Engineer: The target is the MdcG C-terminal domain-containing phosphoribosyl-dephospho-CoA transferase from Phascolarctobacterium: MDKTQLKRHDLVYPSSIGRARLKQVFLNELTGEKAFLAADIFRADSVIPGIVRRAEVLSADVIPLGFVHPQLCEGRRLRLTAELEVGEAVKLKRPYELAAAEFKVSTNCLAAAQAACSYAAERRLKLGILGSAGLEIATGLPFTNSESDLDLLITGLSLQQLQEVDTELQAIGKKFQVDIDLETELINGYGIKAAELFQPTQTVLGKSLQDVQILKKKTVVEILSQEA

The starting design is an 81-residue minibinder: MRRFRFRFVFGENFEVLAYEVLEDFLENQPNFTEEQKEKMRKKFKQLSKEEKEQVVRLMQAFDDEDDFDDAVLDMIERFLN

This is the structural model for those sequences.
Amino acid sequence: MDKTQLKRHDLVYPSSIGRARLKQVFLNELTGEKAFLAADIFRADSVIPGIVRRAEVLSADVIPLGFVHPQLCEGRRLRLTAELEVGEAVKLKRPYELAAAEFKVSTNCLAAAQAACSYAAERRLKLGILGSAGLEIATGLPFTNSESDLDLLITGLSLQQLQEVDTELQAIGKKFQVDIDLETELINGYGIKAAELFQPTQTVLGKSLQDVQILKKKTVVEILSQEA
Amino acid sequence: MRRFRFRFVFGENFEVLAYEVLEDFLENQPNFTEEQKEKMRKKFKQLSKEEKEQVVRLMQAFDDEDDFDDAVLDMIERFLN
């Protein structure tokens, strides 16, 4: 797998060898329910992928991943940080591939996701699915519930186009009683919550694989215009 | 569930809603002692409106499922410690 192609939110599937190695790492560090859930994530036949995460120091030989489990641990989502060897990665799924998939609608969140994907397809928008909805679509496991937000990714739109799309997505969210949060992906590697761009502030928060930065909104809007 | 969406917080009711965002954030931090929370409340009150807006934005961003590090939390703590 070519590590230079990885982006935030990408899903990476470990090989059975990679899962066995990570299982041992976490079983040496964890006890009780956390150890049980980690062992389940890292079973040889597990369908749970890792999420490409930010890391300050990156070795060329590892992929920094985060893992979550659909079952809550003491009322909280278990969140494991891992480093996968590049040779242990066997599959990559991008958020945009999840939006093109057929999936079972088990929650209001996934019903809203299906409506959003239909809207995006009709308008030829490049839309991706993030977060718990993305994980449930990718795995078939119950990552969403009645209180889950719908996190979406979009690229290639100007500020005005983002406003128009966000308005339509908010209408979908009201219909299904789901809070929809739209992120836009810039060519410079920063993801920006679209709602921040619509606020009367001069700055926005940008998240990349390397860092988190407070960015000038004017600069972000210029980049969006150039990429549209 | 998000109680405090960006577009509903950063408007004419900001002063009231900002404190609600702060309390929700602090309630969900298992590693903060009550003494630490009280210091953060006191410091938040002393912040300018612009600083409060930045901290509130960070608090709303912190609960992102794809963040597996403390980068955003560290930024919040720099304002509040």
């Amino acid at each position: 797998m070519d590590k230079t192609q990885l982006k935030r939110h990408d899903l990476v599937y470990p090989s059975s060898i990679g899962r066995a190695r990570l299982k041992q790492v976490f079983l040496n560090e964890l006890t009780g329910e956390k150890a049980f859930l980690a062992a389940d994530i890292f079973r040889a036949d597990s369908v749970i992928p890792g999420i490409v995460r930010r890391a300050e120091v990156l070795s060329a030989d590892v992929i920094p991943l985060g893992f979550v489990h659909p079952q809550l641990c003491e009322g909280r989502r278990l969140r494991l940080t891992a480093e996968l060897e590049v040779g242990e990665a066997v599959k990559l799924k991008r958020p945009y591939e999840l939006a093109a998939a057929e999936f079972k609608v088990s929650t209001n969140c996934l019903a809203a996701a299906q409506a959003a994907c239909s809207y995006a397809a009709e308008r030829r928008l490049k839309l991706g699915i993030l977060g718990s909805a993305g994980l449930e679509i990718a795995t078939g496991l119950p990552f969403t519930n009645s209180e889950s937000d719908l996190d979406l990714l979009i690229t290639g739109l100007s500020l005005q186009q983002l406003q128009e799309v966000d308005t339509e997505l908010q209408a979908i969210g009201k219909k299904f009683q789901v809070d929809i949060d739209l992120e836009t992906e810039l060519i410079n590697g920063y993801g920006i919550k679209a709602a921040e761009l619509f606020q009367p502030t001069q700055t926005v928060l940008g998240k990349s694989l390397q860092d988190v930065q407070i960015l000038k909104k004017k600069t972000v809007v210029e980049i969006l215009s150039q990429e549209a | 569930m998000r109680r405090f969406r960006f577009r509903f917080v950063f408007g004419e009711n900001f002063e009231v809603l900002a404190y609600e965002v702060l309390e929700d954030f602090l309630e969900n931090q298992p590693n903060f002692t009550e003494e630490q929370k009280e210091k953060m409340r006191k410091k938040f009150k002393q912040l300018s409106k612009e600083e409060k807006e930045q901290v509130v934005r960070l608090m709303q961003a912190f609960d992102d499922e794809d963040d597996f590090d403390d980068a955003v939390l560290d930024m919040i703590e720099r304002f509040l410690n």

Where does it sit?

Analyst: The binder's acidic loop, D64 to D69, meets target R8, R54, R79 and K207. Its helices 4 and 5 lie against target strands spanning T203 to I214, and helix 1 reaches target E196 and Q199. All structures and binding effects here are a prediction model's presumably sensible guesses, not measurements. Each design mutates the template, the best binder so far.

Engineer: What do D67N and A71G do? D67 forms salt bridges with target R54 and K207, and A71 rests on target V212.

Analyst: They bring a large predicted loss. The binder shifts, N67 keeps only a contact with target R79, and G71 hardly reaches the target. The missing charge may matter, as may a flexible glycine in helix 5.

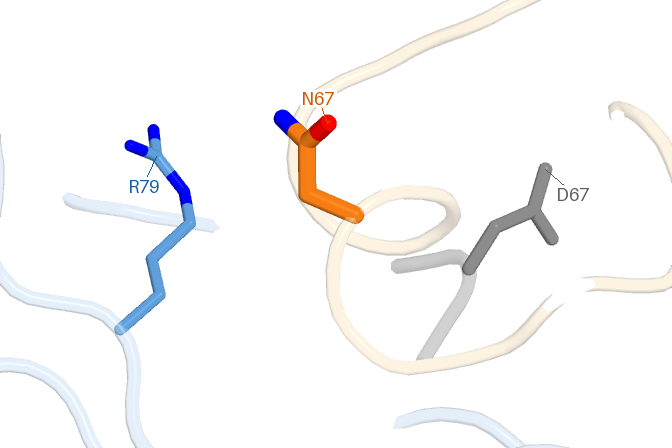
D67N is shown near target R79, with the old binder overlaid on the new pose, the old side chain gray, the new orange and the target blue. Throughout, dashed lines are the polar contacts of just the one model drawn; the text goes by what most predictions agree on, which may be fewer bonds.

Engineer: And F68Y with M75K? F68 nestles among target I51, R53, G66, V68, R79 and T81, while M75 touches target V212 and I214.

Analyst: The predicted loss is large, and the binder cannot be placed reliably. Burying a hydroxyl or bringing a charge onto hydrophobic residues could each be costly.

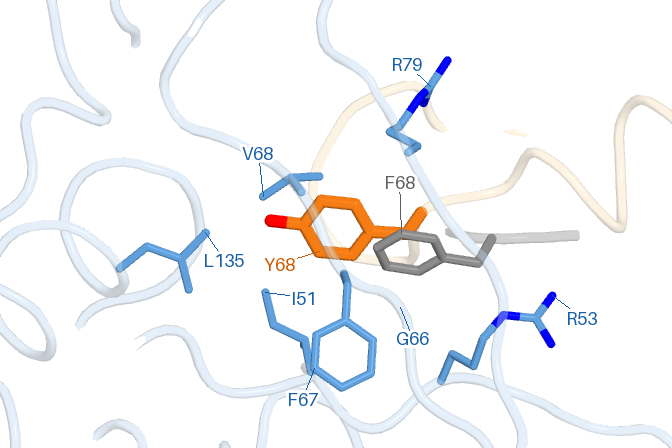
F68Y is shown with target I51, R53, V68 and R79.

Engineer: What about L58R and D69E? L58, in helix 4, lies on target L205, and D69 pairs with target R54.

Analyst: A large predicted loss, with no dependable pose. Glutamate keeps the charge, so I suspect the arginine facing a leucine, though the mutations are not separated.

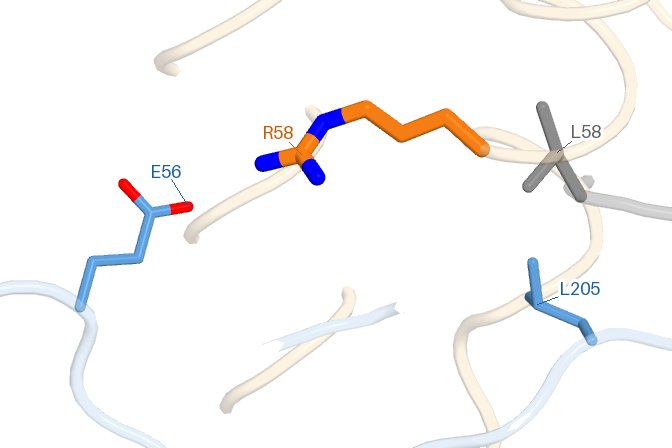
L58R appears with target E56 and L205.

Engineer: Next come F10Y and D66F. F10, in helix 1, touches target Q199. D66 bridges to target R8 and touches H9, close to the like charge of target E183.

Analyst: The result is a predicted loss. Y10 touches target Q199 and T201, and F66 settles among target residues including I51, V68 and L135. Binder D67 also loses its bridge to target R54, so the added packing may not repay the lost charge pairs.

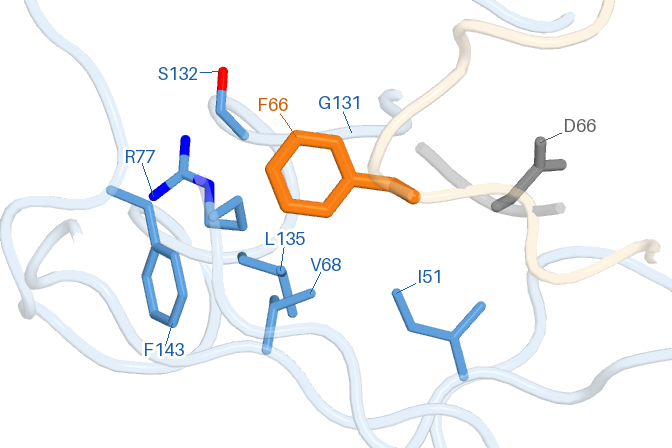
D66F is drawn with target I51, V68, R77 and L135.

Engineer: Suppose L58E comes with Q54R? L58 rests on target L205, while Q54 only grazes target T203 and I214.

Analyst: That gives a large predicted loss and an uncertain placement. Both charges at 58 accompany losses, suggesting that target L205 prefers a nonpolar neighbor.

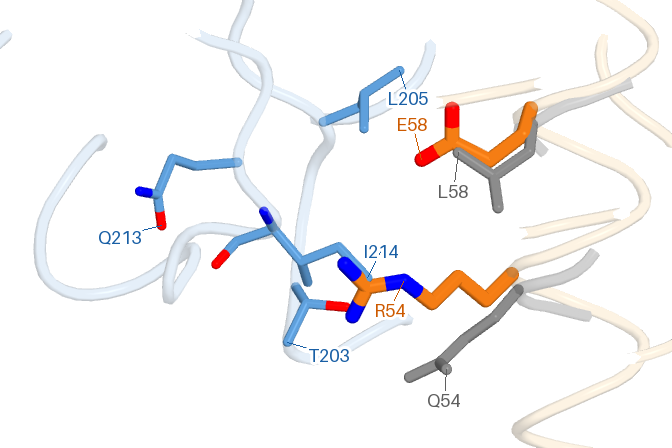
L58E and Q54R are overlaid on the template's pose beside target T203, L205, Q213 and I214.

Engineer: How do R57K and E65Q fare? R57, in helix 4, bridges to target E196, hydrogen-bonds to T203 and touches V204. E65 hydrogen-bonds to target S132 and, through its backbone, R79.

Analyst: Mild as they look, they cause a large predicted loss. No trustworthy pose emerges, so contacts cannot tell us which mutation is responsible.

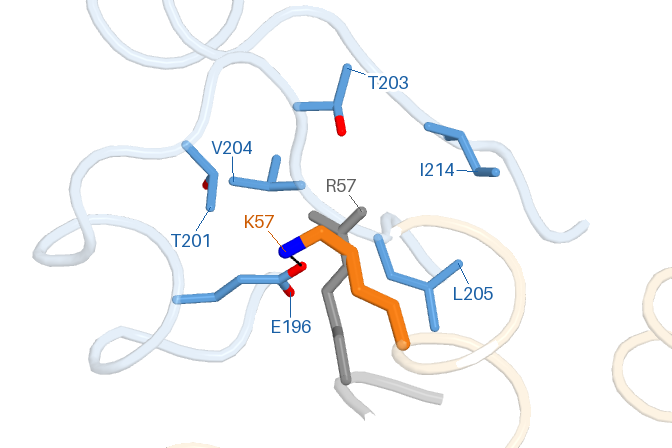
R57K is shown with target E196, T203 and V204.

Engineer: What of R7E with R57L? R7, in helix 1, hydrogen-bonds to target Q170, and R57 has that network around target E196 and T203.

Analyst: A large predicted gain, and this becomes the template. L57 lies against target E196 and V204, E7 just brushes target Q199, and binder F79 reaches target I214. The salt bridge at 57 appears dispensable. A compact nonpolar side chain may suit that strand surface better, but the charge reversal at 7 could contribute too.

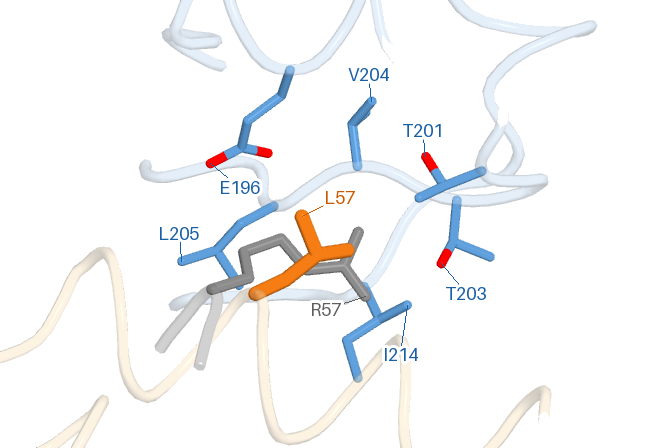
R57L is shown with target E196, T203, V204 and L205.

Engineer: On that template, what do F6Y and E77K do? F6 touches target A195, E196 and Q199, while E77, in helix 5, has no lasting target contact.

Analyst: They yield a predicted gain, and both are carried forward. Y6 keeps the ring's contacts and adds a hydrogen bond to target E196, a plausible reason. K77 stays off the target, though an indirect effect remains possible.

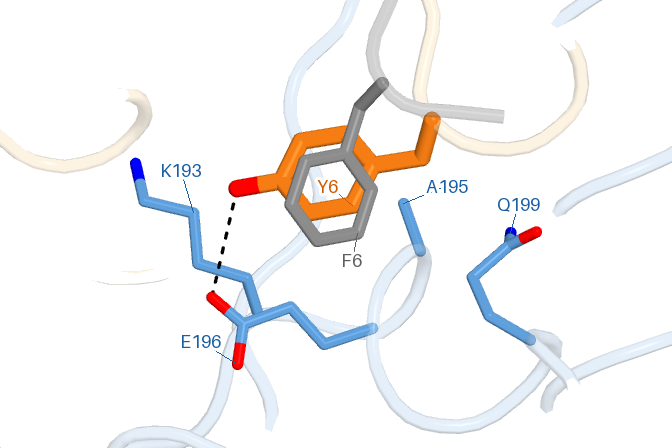
F6Y appears with target K193, A195, E196 and Q199.

Engineer: And L57W with D69A? L57 sits on target E196 and V204, and D69 bridges to target R54.

Analyst: The prediction is a large loss. The pose moves, W57 trades target V204 for Q199 and T201, and A69 holds nothing. Tryptophan may be too bulky here, or the loop may need its bridge.

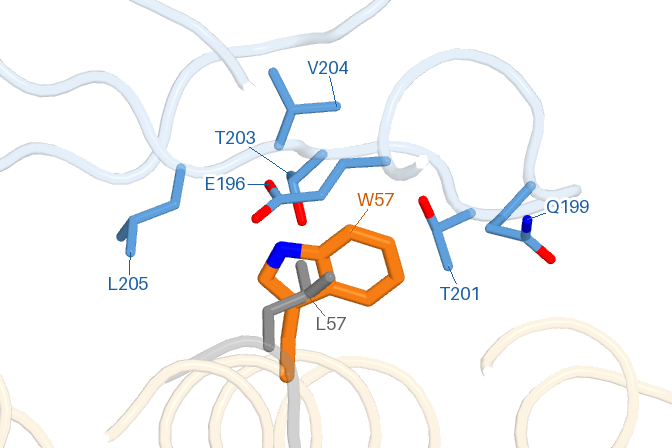
L57W is drawn with target E196, Q199, T201 and V204.

Engineer: Consider P30E and A61G. P30, in a loop, has no stable partner in this template, and A61, in helix 4, skims target L205 and K207.

Analyst: Predicted binding is essentially unchanged, so the template stays. E30 bridges to target R76 and the G61 backbone hydrogen-bonds to target K207. Target I214 gains binder L58 but loses M75 and F79, so the changes may cancel.

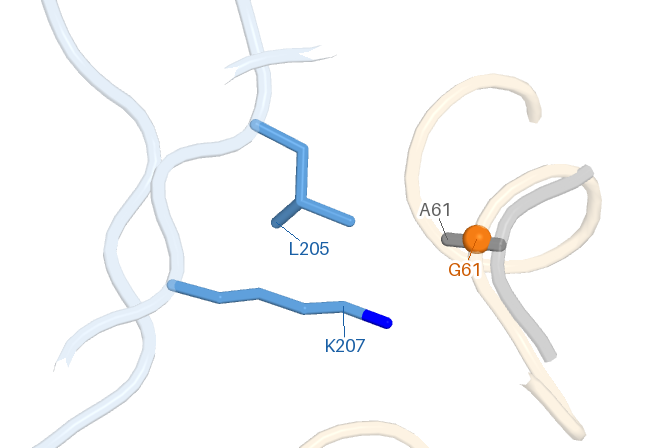
A61G is shown with target L205 and K207.

Engineer: What happens with V72D and M75L in helix 5? Both old residues touch target V212, and M75 also reaches target Q213 and I214.

Analyst: A large predicted loss follows. Both new side chains only graze target V212, and binder D64 loses its bridge to target K207. Aspartate probably suits this hydrophobic patch poorly, and leucine may lack methionine's reach.

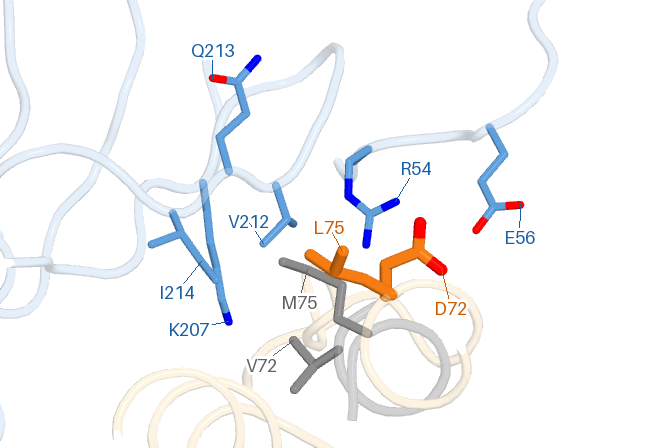
M75L and V72D appear with target R54, V212, Q213 and I214.

Engineer: And L58F with D64L? L58 lies on target L205, and D64 now bridges to target K193 and K207.

Analyst: That design suffers a large predicted loss. F58 touches target L205 and I214, but L64 finds no stable partner. The missing bridges are a likely cause, though the larger ring might also disturb helix 4, where L57 leaves target V204.

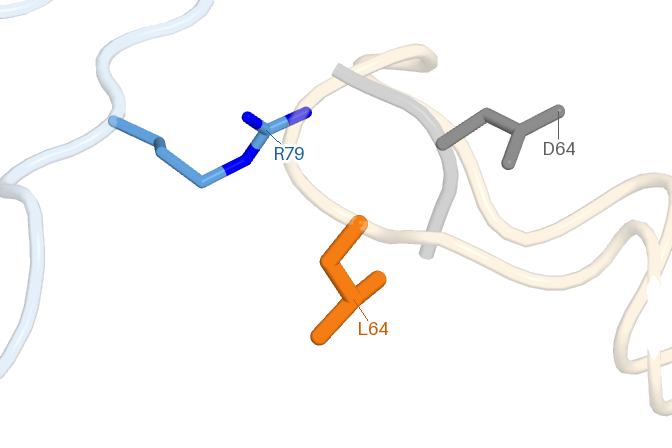
D64L is shown near target R79, with the old binder overlaid on the new pose.

Engineer: How about M1F and F10M? M1 brushes target D149, and F10 rests on target Q199 and T201.

Analyst: It is a predicted loss. Neither new residue holds the target, and Y6 loses its hydrogen bond to target E196. The ring at 10 may help seat helix 1.

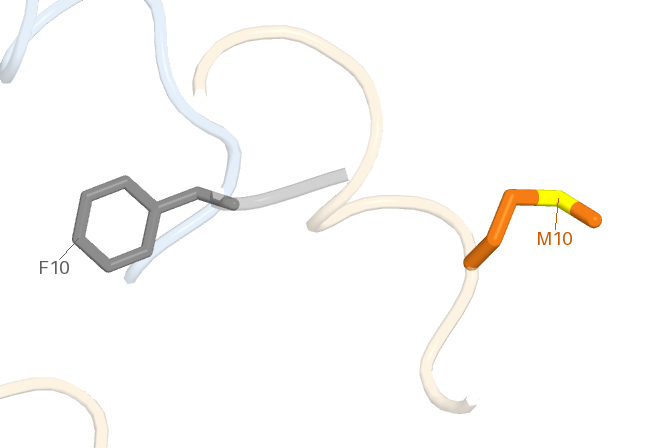
F10M is shown with the old binder overlaid on the new pose and no target residue near enough to draw.

Engineer: Take F10Q with D66L. F10 has those same contacts, and D66 meets target R8 and H9, near E183.

Analyst: They produce a predicted loss. Q10 scarcely reaches target P200, L66 touches target H9, L130 and D151, and Y6 again loses its hydrogen bond. Every replacement at 10, even tyrosine, accompanies a loss, so phenylalanine may fit best, although the lost acid at 66 could matter as much.

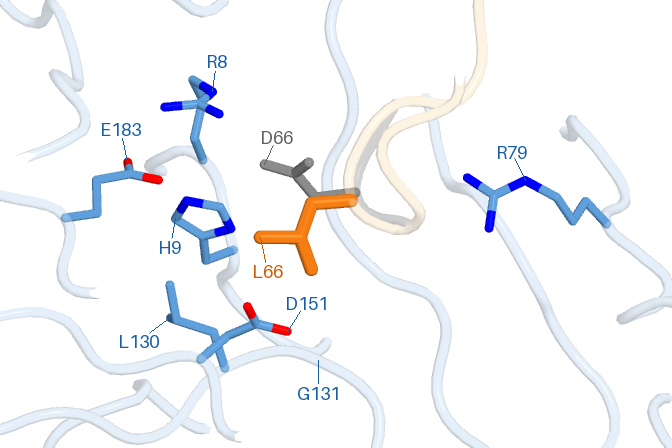
D66L is drawn with target R8, H9, L130 and D151.

Engineer: What if A61G comes with Q60F? Q60, in helix 4, has no consistent target contact, and A61 skims target L205 and K207.

Analyst: This pair gives a predicted gain and becomes the template. The G61 backbone hydrogen-bonds to target K207, L58 reaches target I214, and D64 leaves target K193 to take over the R8 bridge from binder D66. Since A61G with P30E is neutral, F60 may contribute, perhaps by steadying the binder. It stays off the target, so its contacts offer no explanation.

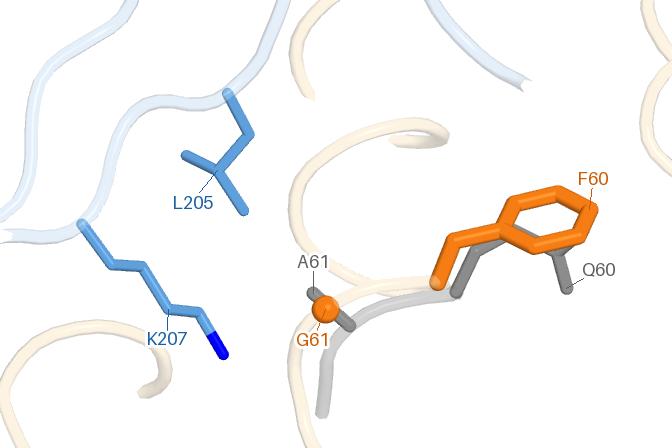
A61G and Q60F appear with target L205 and K207.

Engineer: And Y6R with V72F? Y6 touches target A195 and Q199 and hydrogen-bonds to E196, while V72 sits on target V212.

Analyst: The predicted loss is large. R6 bridges to target E196 and F72 still touches target V212, but the binder shifts and L58 leaves target L205. Either new side chain might push the helices out of place.

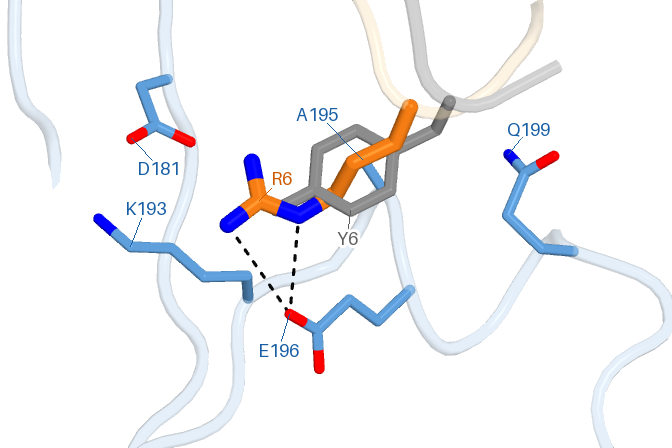
Y6R is shown with target K193, A195, E196 and Q199.

Engineer: What do D64L and A71I do? D64 bridges to target R8 and K207, and A71 rests on target V212.

Analyst: They lead to a large predicted loss and a different pose, with L64 on target I51 and V68 and I71 off the target. Both designs with D64L lose heavily, which suggests the acid matters, though isoleucine may also crowd position 71.

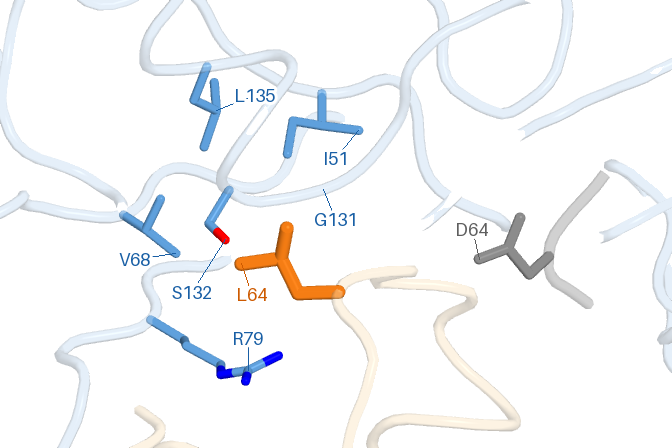
D64L is shown with target I51, V68 and R79, the old binder overlaid on the new pose.

Engineer: Which design is best overall?

Analyst: The one carrying F6Y, R7E, R57L, Q60F, A61G and E77K, a large predicted gain over the start, with a confidently modelled interface: MRRFRYEFVFGENFEVLAYEVLEDFLENQPNFTEEQKEKMRKKFKQLSKEEKEQVVLLMFGFDDEDDFDDAVLDMIKRFLN

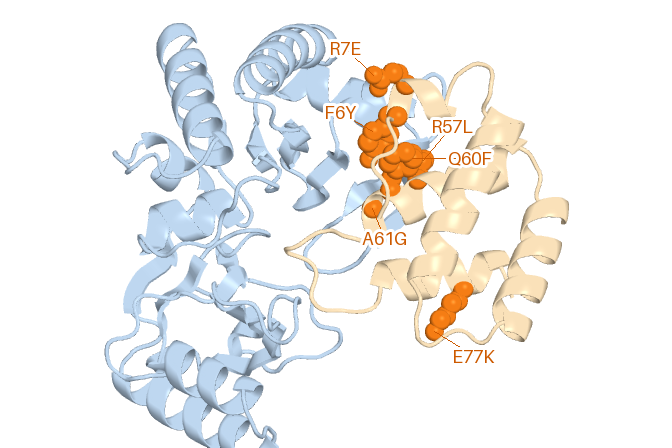
The final complex shows the target in pale blue, the binder in pale orange and the mutated side chains as orange spheres.

Engineer: So what does this target want from a binder?

Analyst: The predictions favor an acidic loop around an aromatic anchor. Binder D64, D67 and D69 pair with target R8, R54 and K207, E65 and D66 hydrogen-bond to target S132 and H9, and F68 fills the site around target I51 and V68. Along the target's strands from V204 to I214, they favor modest nonpolar side chains, as in binder L57, L58, A71, V72 and M75, with G61 close to target K207. In helix 1, they favor Y6 and F10 against target E196, Q199 and T201.

They disfavor removing the loop's acids, placing charges at 58, 72 or 75, and adding bulk at 57, 71 or 72. Because the mutations come in pairs, each single-position preference remains an inference.